Side-chain chemistry at a nanobody interface with a blue copper domain

A protein surface that mixes exposed hydrophobic groups with charges of both signs poses a problem for any binder: it must cover the former while compensating the latter for the water they lose. The site examined here, on a blue (type 1) copper domain-containing protein from Bdellovibrionales, was such a surface, built from both strands and loops. The binder was a nanobody of 121 residues, numbered sequentially along its chain. All structures and binding effects described here were computed, and none was measured.

The target sequence was: MKYAILVCLMFSAHVQAGEHTVTQKDKKFSQTEIKIKVGDSISFKNDEKDVTHNVYSLGPTNEFELKSQAPGEVSKVEFKKPGTTDVECAIHTGMKLKVTVEK

The starting nanobody sequence was: QVQLQESGGGLVQAGGSLRLSCAASGRDAYVLMMGWYRQAPGKERELVATITSKGSILYADSVRGRFTIARDNAKNTVYLQMNSLNPEDTAVYYCNARVRYVGSTEPYSYWGQGTQVTVSS

Backbone model:
Amino acid sequence: MKYAILVCLMFSAHVQAGEHTVTQKDKKFSQTEIKIKVGDSISFKNDEKDVTHNVYSLGPTNEFELKSQAPGEVSKVEFKKPGTTDVECAIHTGMKLKVTVEK
Amino acid sequence: QVQLQESGGGLVQAGGSLRLSCAASGRDAYVLMMGWYRQAPGKERELVATITSKGSILYADSVRGRFTIARDNAKNTVYLQMNSLNPEDTAVYYCNARVRYVGSTEPYSYWGQGTQVTVSS
Repeated sequence: MKYAILVCLMFSAHVQAGEHTVTQKDKKFSQTEIKIKVGDSISFKNDEKDVTHNVYSLGPTNEFELKSQAPGEVSKVEFKKPGTTDVECAIHTGMKLKVTVEK
Repeated sequence: QVQLQESGGGLVQAGGSLRLSCAASGRDAYVLMMGWYRQAPGKERELVATITSKGSILYADSVRGRFTIARDNAKNTVYLQMNSLNPEDTAVYYCNARVRYVGSTEPYSYWGQGTQVTVSS
């Protein structure tokens, strides 16, 4: 009788930032586009055997540049602003991932 | 449209140095990133170095420690100081610029005509 009860008061869920993975292999990102939420992160994994990549974004929102990624390296980037940006590789021009960050 | 003008190439003996420059000109464009790529006969064009307008730099492994990229944002000009040159550095060197026009969100790429660098043994 006394226990039917107040589980509804526990519904104050803390929204956790999403974590996503995108790989680079065969001079391509694993996807051509991805939609994420503000505060989410993407881990960029170089899944090549012997090819180096990098990852950069020129903005206008979420501008960044990762240094060289050797095979097997993983680099995590947090996307803090809403908007769309292209994430690219300067080593292999034409590699592109469209990232849309939603509120 | 943005136009790129490379200069500074030439013939140099192994162990020598050269300094390349590339000026970007054009109206209503913000130059976001500039860089150098090179192409030797029979090979694909490969990255040498890039620099963003905020000073973030990337080098190819084959040139790290020998080449230095620098940028003058006021002149939209990029420089490549090439030291300790060897015959494998022989190539046409191309300037690249990634630009955003006023009123646009998508950047454009522009390439220079190239400047020859020849390193004799």

In the starting model, L32 and M33 of the binder's CDR1 rested against target L58, with M33 also reaching target Y56. In CDR2, binder K54 paired with target E63, and binder S56 hydrogen-bonded to target E65. In CDR3, binder R98 formed a salt bridge with target E88, while binder R100 met the target loop from L58 to P60. Framework residues Y37 and L47 engaged the target around A90, I91 and T93. A script chose the substitutions, all in the binder, and each step was built on and compared with the best design so far.

The first step was T50D in CDR2, where the threonine only grazed target E65 and A90. Predicted affinity decreased sharply, and the starting design was kept. The variant could not be placed on the target with confidence, so its contacts were unknown. Plausibly, a carboxylate was unwelcome between an acidic side chain and a methyl group.

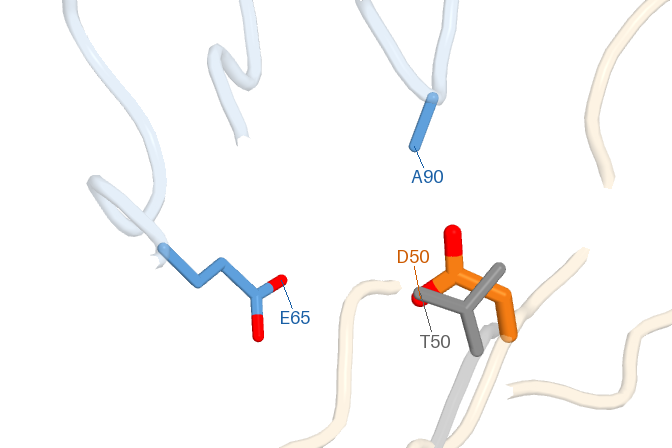
T50D is shown with target E65 and A90, with the old side chain in gray, the new one in orange and target residues in blue. The close-ups each come from a single predicted structure, whose polar contacts are dashed; a bond that most other predictions lack is treated as absent in the text.

The next step combined Y59F in CDR2 with P107S in CDR3. The tyrosine had brushed target S68, and the proline had made no consistent contact. The pair was expected to enhance affinity, and both substitutions were carried forward. Binder F59 had no regular partner, but binder S107 hydrogen-bonded through its backbone to target D86 and K96, with further bonds to D86 and E88. Contacts from binder L58 to target S68 and from binder R98 to target L58 were lost. Replacing proline frees a backbone amide to donate a hydrogen bond, which may have helped, although the two substitutions were not tested separately.

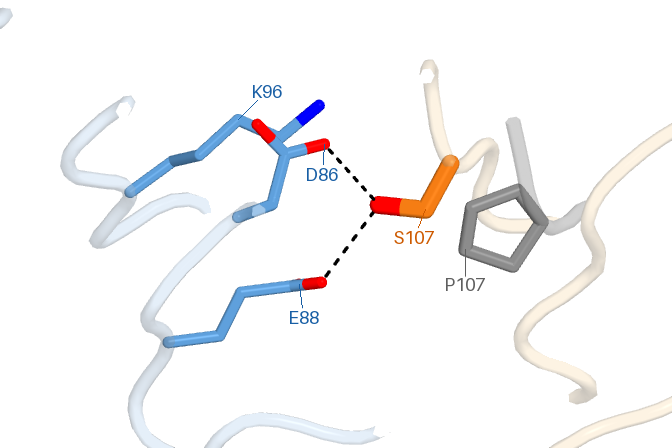
P107S is shown with target D86, E88 and K96.

M33Q altered the CDR1 methionine that lay against target Y56 and L58. Predicted affinity decreased, and the methionine stayed. Glutamine kept the contact with target Y56 but lost target L58, and binder S107 gave up its bonds to target D86 and K96. A polar amide was probably a poor replacement for a thioether beside these largely nonpolar groups.

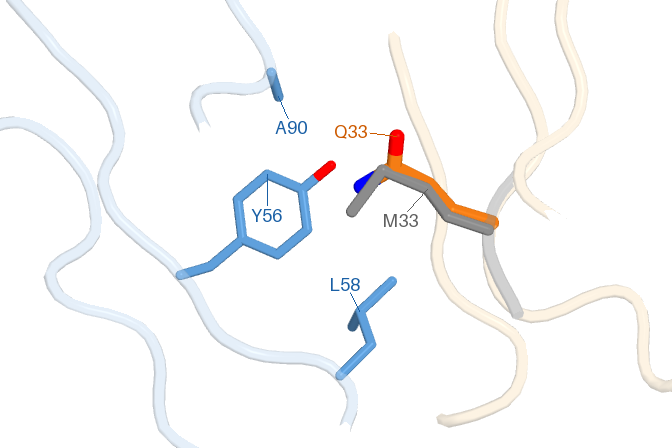
M33Q is shown with target Y56, L58 and A90.

The same methionine, next to target Y56 and L58, was then replaced in M33Y. This was expected to reduce affinity greatly, and it was not retained. Tyrosine touched both residues and target A90 as well, yet binder S107 lost its backbone bonds to target D86 and K96. The rigid ring may have been too bulky to fit without disturbing the rest of the interface.

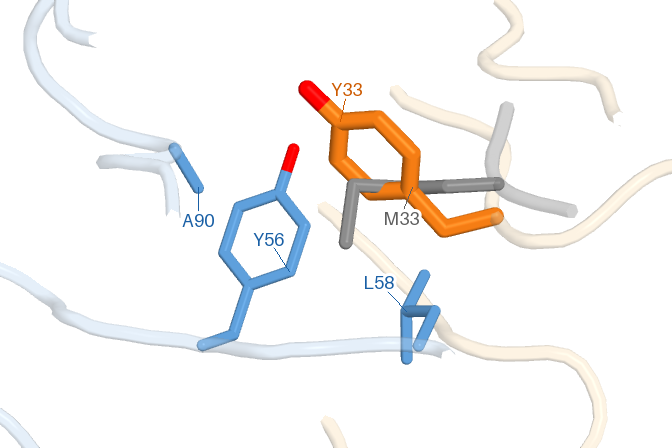
M33Y is shown with target Y56, L58 and A90.

In CDR3, T105Q changed a threonine that rested on target P60. Predicted affinity was essentially unchanged, so the best design so far kept its threonine. Glutamine preserved the contact and added a hydrogen bond to the backbone of target T84. That bond perhaps did little more than replace one to water.

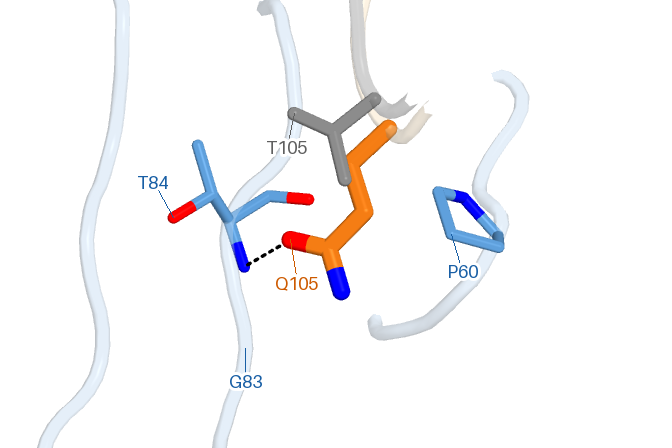
T105Q is shown with target P60, G83 and T84.

L32F and R98N were introduced together. The CDR1 leucine had leaned on target L58, while the CDR3 arginine had hydrogen-bonded to target Y56 and paired with target E88. A large decrease in predicted affinity followed, and both were discarded. Binder F32 spread across target Y56, L58 and E63, whereas binder N98 made only glancing contact with target Y56, L58 and E88. Loss of the salt bridge was a likely cause, but the larger ring could also have contributed.

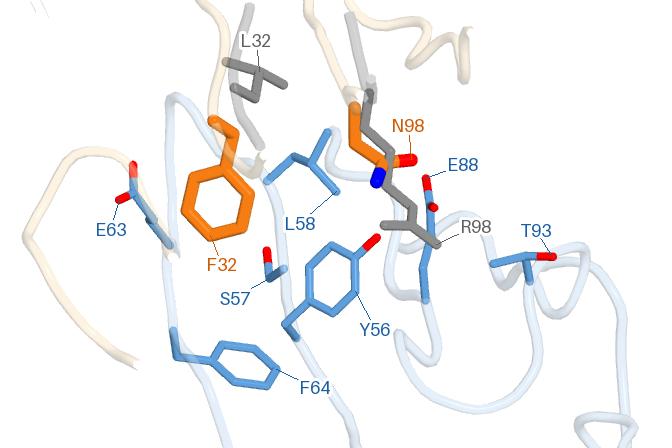
R98N and L32F are shown with nearby target residues, including Y56, L58, E63 and E88.

R100S shortened the CDR3 arginine that hydrogen-bonded to the backbone of target L58 and lay against target P60. The substitution was expected to reduce affinity and was set aside. Serine made no lasting contact, and binder S107 lost its bond to target K96, although binder K54 and R98 gained packing with target E63 and L58, respectively. The serine was presumably too short to reach the loop.

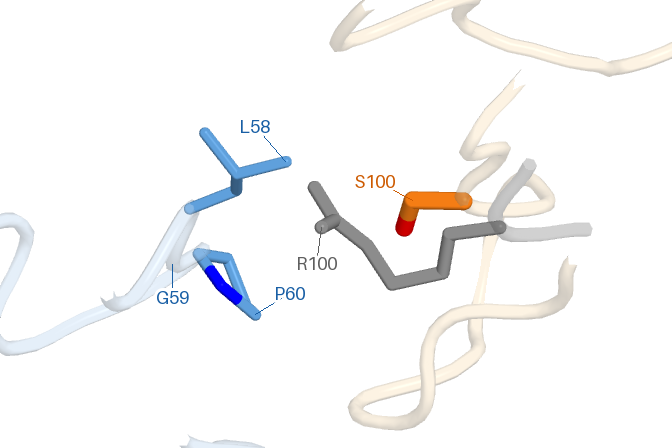
R100S is shown with target L58, G59 and P60.

L58K replaced the binder's own L58, a CDR2 residue in contact with target N54. Predicted affinity fell steeply, and the leucine was kept. No reliable bound arrangement emerged for this variant. One possible explanation was that lysine brought a charge, costly to strip of water, into a place suited to nonpolar packing.

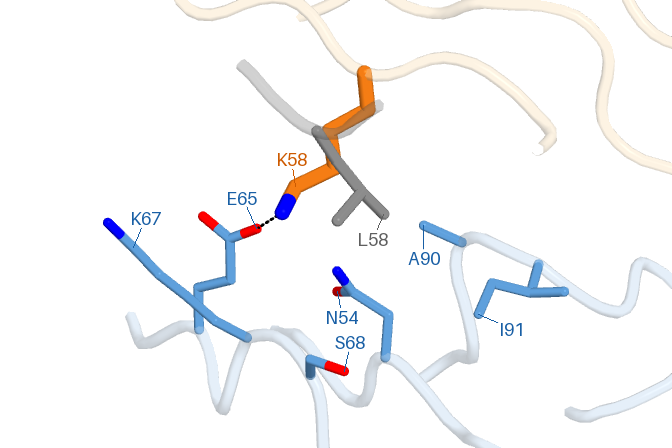
Binder substitution L58K is shown with nearby target residues, including N54, K67, S68 and I91.

S107N revisited the serine that hydrogen-bonded to target D86, E88 and K96. It made no appreciable difference to predicted affinity, and the serine remained. Asparagine lost those bonds and only skimmed target L58 and G59. The contacts did not explain this tolerance, which cautioned against crediting the earlier gain to the serine's hydrogen bonds alone.

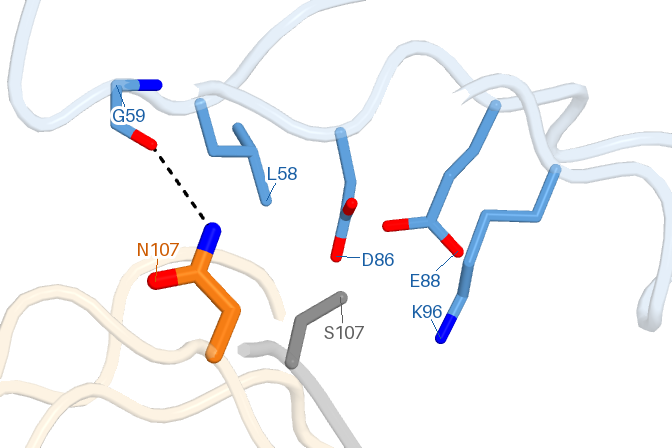
S107N is shown with target L58, G59, D86, E88 and K96.

The neighboring CDR3 position underwent a charge reversal, E106R. The glutamate had been in marginal contact with target D86 and K98. Predicted affinity increased, and the variant became the best design so far. Arginine lay along both residues and formed a salt bridge with target D86, despite coming close to the positive charges of target K96 and K98. Exchanging a like charge near the aspartate for an ion pair, together with closer packing, apparently outweighed that repulsion.

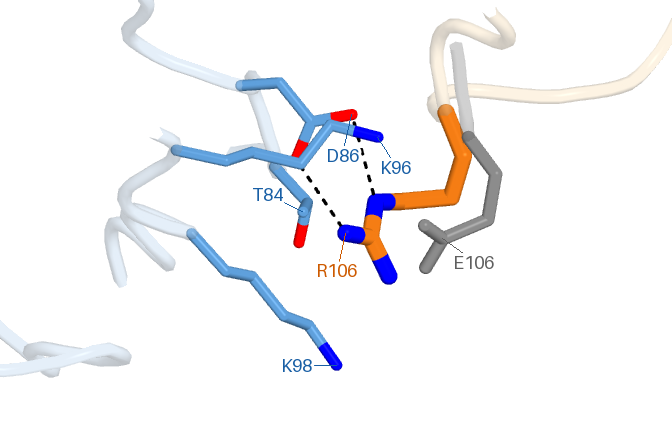
E106R is shown with target T84, D86, K96 and K98.

R106L then replaced this arginine, with its salt bridge to target D86 and its packing against target K98. Leucine was expected to reduce affinity, so arginine was retained. The new side chain scarcely reached target T84 and D86, and binder T105 lost a contact with target T84. This suggested that removing the original negative charge was not the whole benefit, and that the reach or positive charge of arginine mattered too.

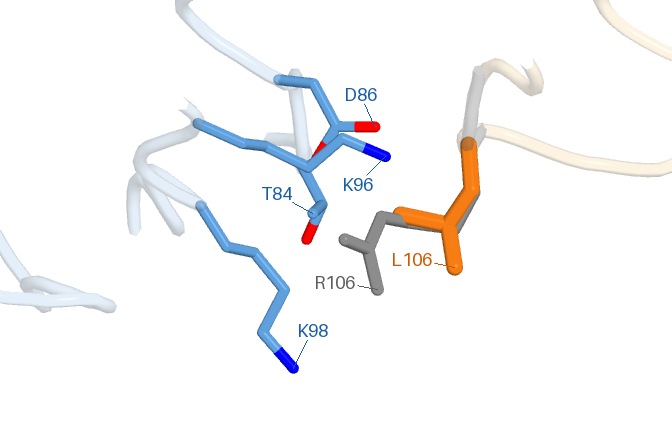
R106L is shown with target T84, D86, K96 and K98.

Another step paired S56T with R100H. The CDR2 serine had hydrogen-bonded to target E65 and K67, and the arginine had held the backbone of target L58 while covering P60. Predicted affinity decreased, and neither was adopted. Binder T56 retained only a light touch on target E65, and binder H100 rested against target L58 without the backbone bond. Contacts also shifted at binder K54, T105 and S107. Both substituted positions lost hydrogen bonds, so either could have been responsible.

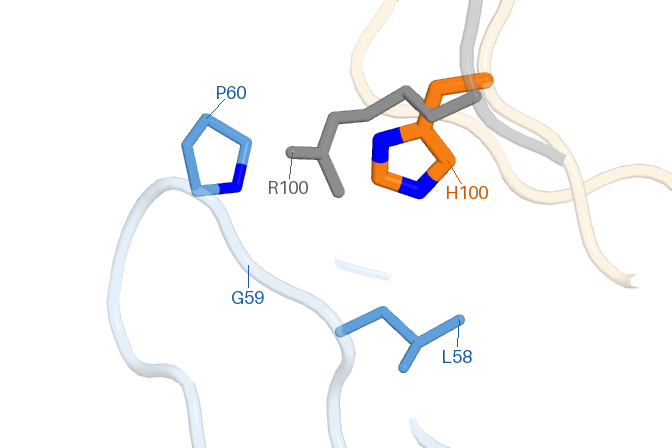
R100H is shown with target L58, G59 and P60.

R100K and S107Y together changed the arginine on the target's L58 to P60 loop and the serine bonded to target D86, E88 and K96. The combination was expected to reduce affinity substantially and was dropped. Lysine kept the contact with target P60 but not the backbone bond. Tyrosine instead bonded to the backbone of target L58 and G59 and pressed against these residues and D86. Meanwhile, binder T105 lost target P60 and T84, and binder R106 lost its packing with target D86. CDR3 appeared to have been rearranged unfavorably, though the effect could not be assigned to one substitution.

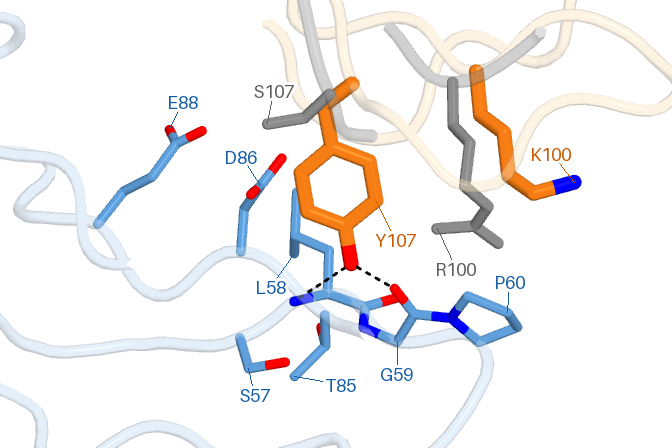
S107Y and R100K are shown with nearby target residues, including L58, G59, P60, D86 and E88.

R100V, made alone, again removed the arginine that engaged target P60 and the backbone of target L58. The decrease in predicted affinity was large, and arginine stayed. Valine found no stable partner, and the only contact gained was between binder K54 and target E63. Every replacement at binder position 100 had lost the backbone hydrogen bond, consistent with a need for a long donor side chain. The contacts did not show why valine fared worse than serine.

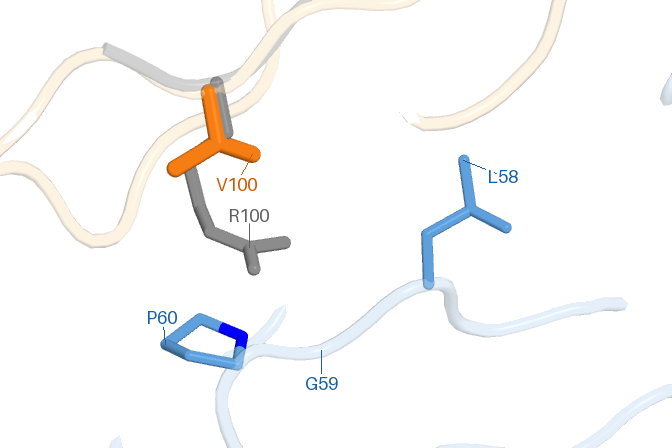
R100V is shown with target L58, G59 and P60.

M33L returned to the CDR1 methionine, which in the best design so far touched target Y56, L58 and A90. This substitution was expected to enhance affinity and was carried forward. Leucine contacted target Y56 and A90, while binder T52 now covered target L58 and binder R98 gained hydrogen bonds to the backbone of target C89 and A90. Nonpolar like methionine, unlike glutamine, and smaller than tyrosine, leucine may have filled the space while letting its neighbors settle closer.

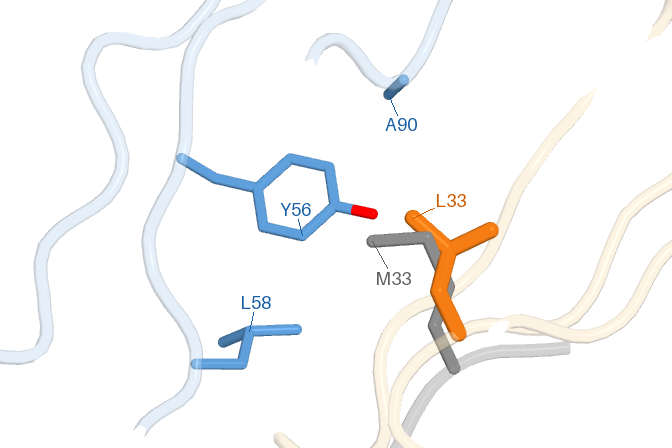
M33L is shown with target Y56, L58 and A90.

In CDR2, K54Y replaced the lysine that formed a salt bridge with target E63. Predicted affinity decreased, and the lysine was kept. Tyrosine lay against target L58, binder L33 shifted from target A90 to target L58, and binder R98 lost its salt bridge with target E88 and its bond to C89. The added hydrophobic contact apparently did not compensate for two lost ion pairs.

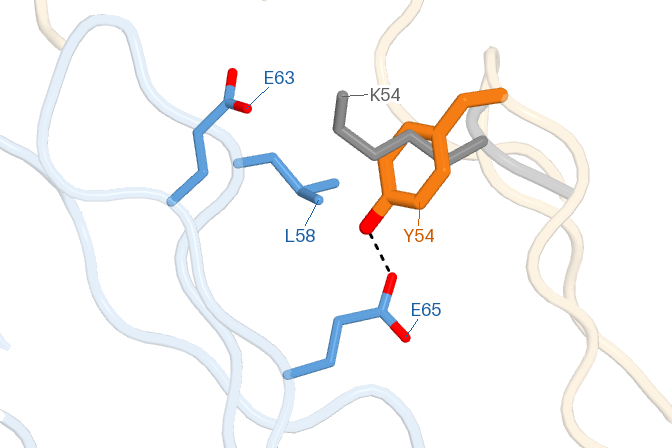
K54Y is shown with target L58, E63 and E65.

S56D changed the nearby CDR2 serine that hydrogen-bonded to target E65. It was expected to reduce affinity severely and was not taken further. Aspartate placed a negative charge close to that glutamate. Binder L33 again moved from target A90 to target L58, binder T52 lost target L58, and binder R98 lost target C89. Repulsion in place of a hydrogen bond was the likely cause, echoing T50D near the same glutamate.

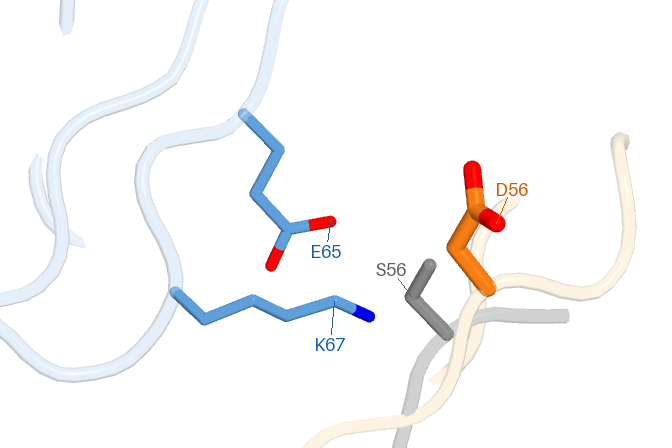
S56D is shown with target E65 and K67.

L33N exchanged the leucine seated against target Y56 and A90 for a polar residue of similar size. Predicted affinity dropped markedly, and leucine remained. Asparagine made only slight contact with target Y56 and L58, and binder T52 lost target L58. Binder R98 lost its bonds to target Y56 and C89 and approached the like charge of target K96. Together with glutamine and tyrosine, this result suggested that the position needed both nonpolar character and moderate size.

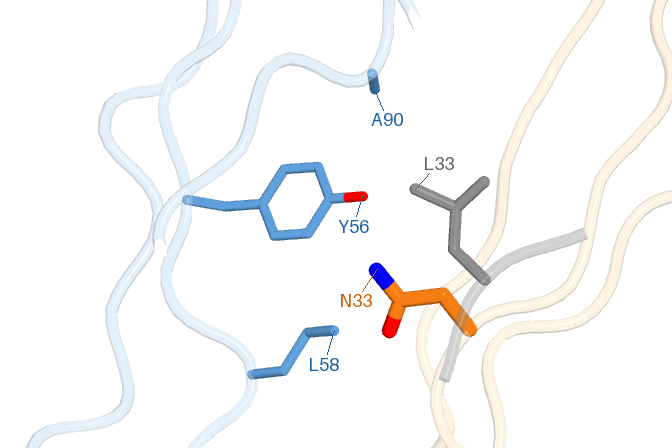
L33N is shown with target Y56, L58 and A90.

N96S shortened an asparagine at the base of CDR3 that only lightly touched target T93. The substitution was expected to reduce affinity and was not kept. Serine had no persistent target contact, binder L33 lost target A90, and binder R98 lost its bonds to the backbone of target C89 and A90. The asparagine may therefore have acted indirectly, by helping to position these neighbors.

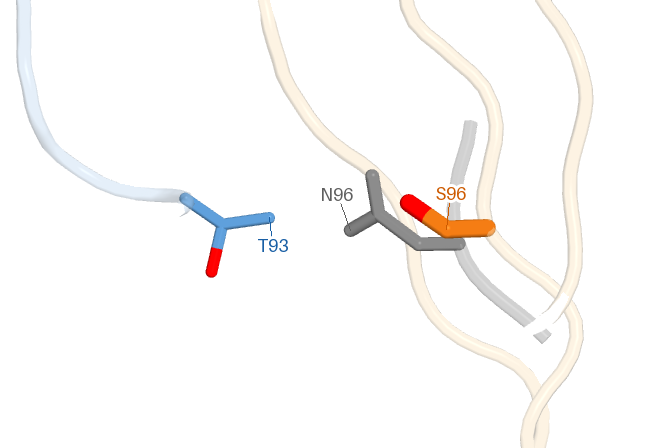
N96S is shown with target T93.

The best design overall carried M33L, Y59F, E106R and P107S. Its modelled interface was confident, and its predicted affinity was much higher than that of the starting nanobody.

Its sequence was: QVQLQESGGGLVQAGGSLRLSCAASGRDAYVLLMGWYRQAPGKERELVATITSKGSILFADSVRGRFTIARDNAKNTVYLQMNSLNPEDTAVYYCNARVRYVGSTRSYSYWGQGTQVTVSS

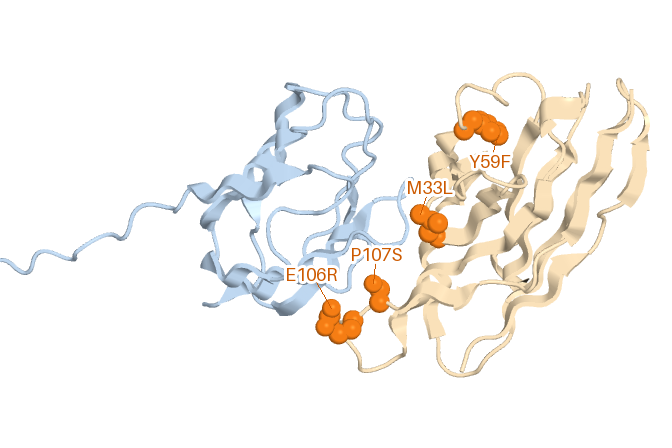
The whole final complex is shown with the target in pale blue, the binder in pale orange and the side chains that differ from the start as orange spheres.

Taken together, the predictions favored a nonpolar center surrounded by matched charges. At binder position 33 they favored a medium-sized aliphatic side chain against target Y56 and A90, with leucine preferred to methionine and with amides or tyrosine disfavored. Binder position 58, finally in contact with target N54 and I91, suited leucine over lysine. Around this center, they favored binder K54 opposite target E63, binder R106 opposite target D86, and binder R100 along the target's L58 to P60 loop. Binder R98 also appeared important, linking target Y56, E88, C89 and A90, although it was never changed alone. The predictions further favored a small neutral hydrogen-bonding residue at binder position 56 and retention of binder N96, while position 105 accepted threonine or glutamine and position 107 serine or asparagine. They argued against acidic side chains near target E65 or D86, against shortening the CDR3 arginines, and against aromatic residues whose new contacts came with the loss of existing polar ones.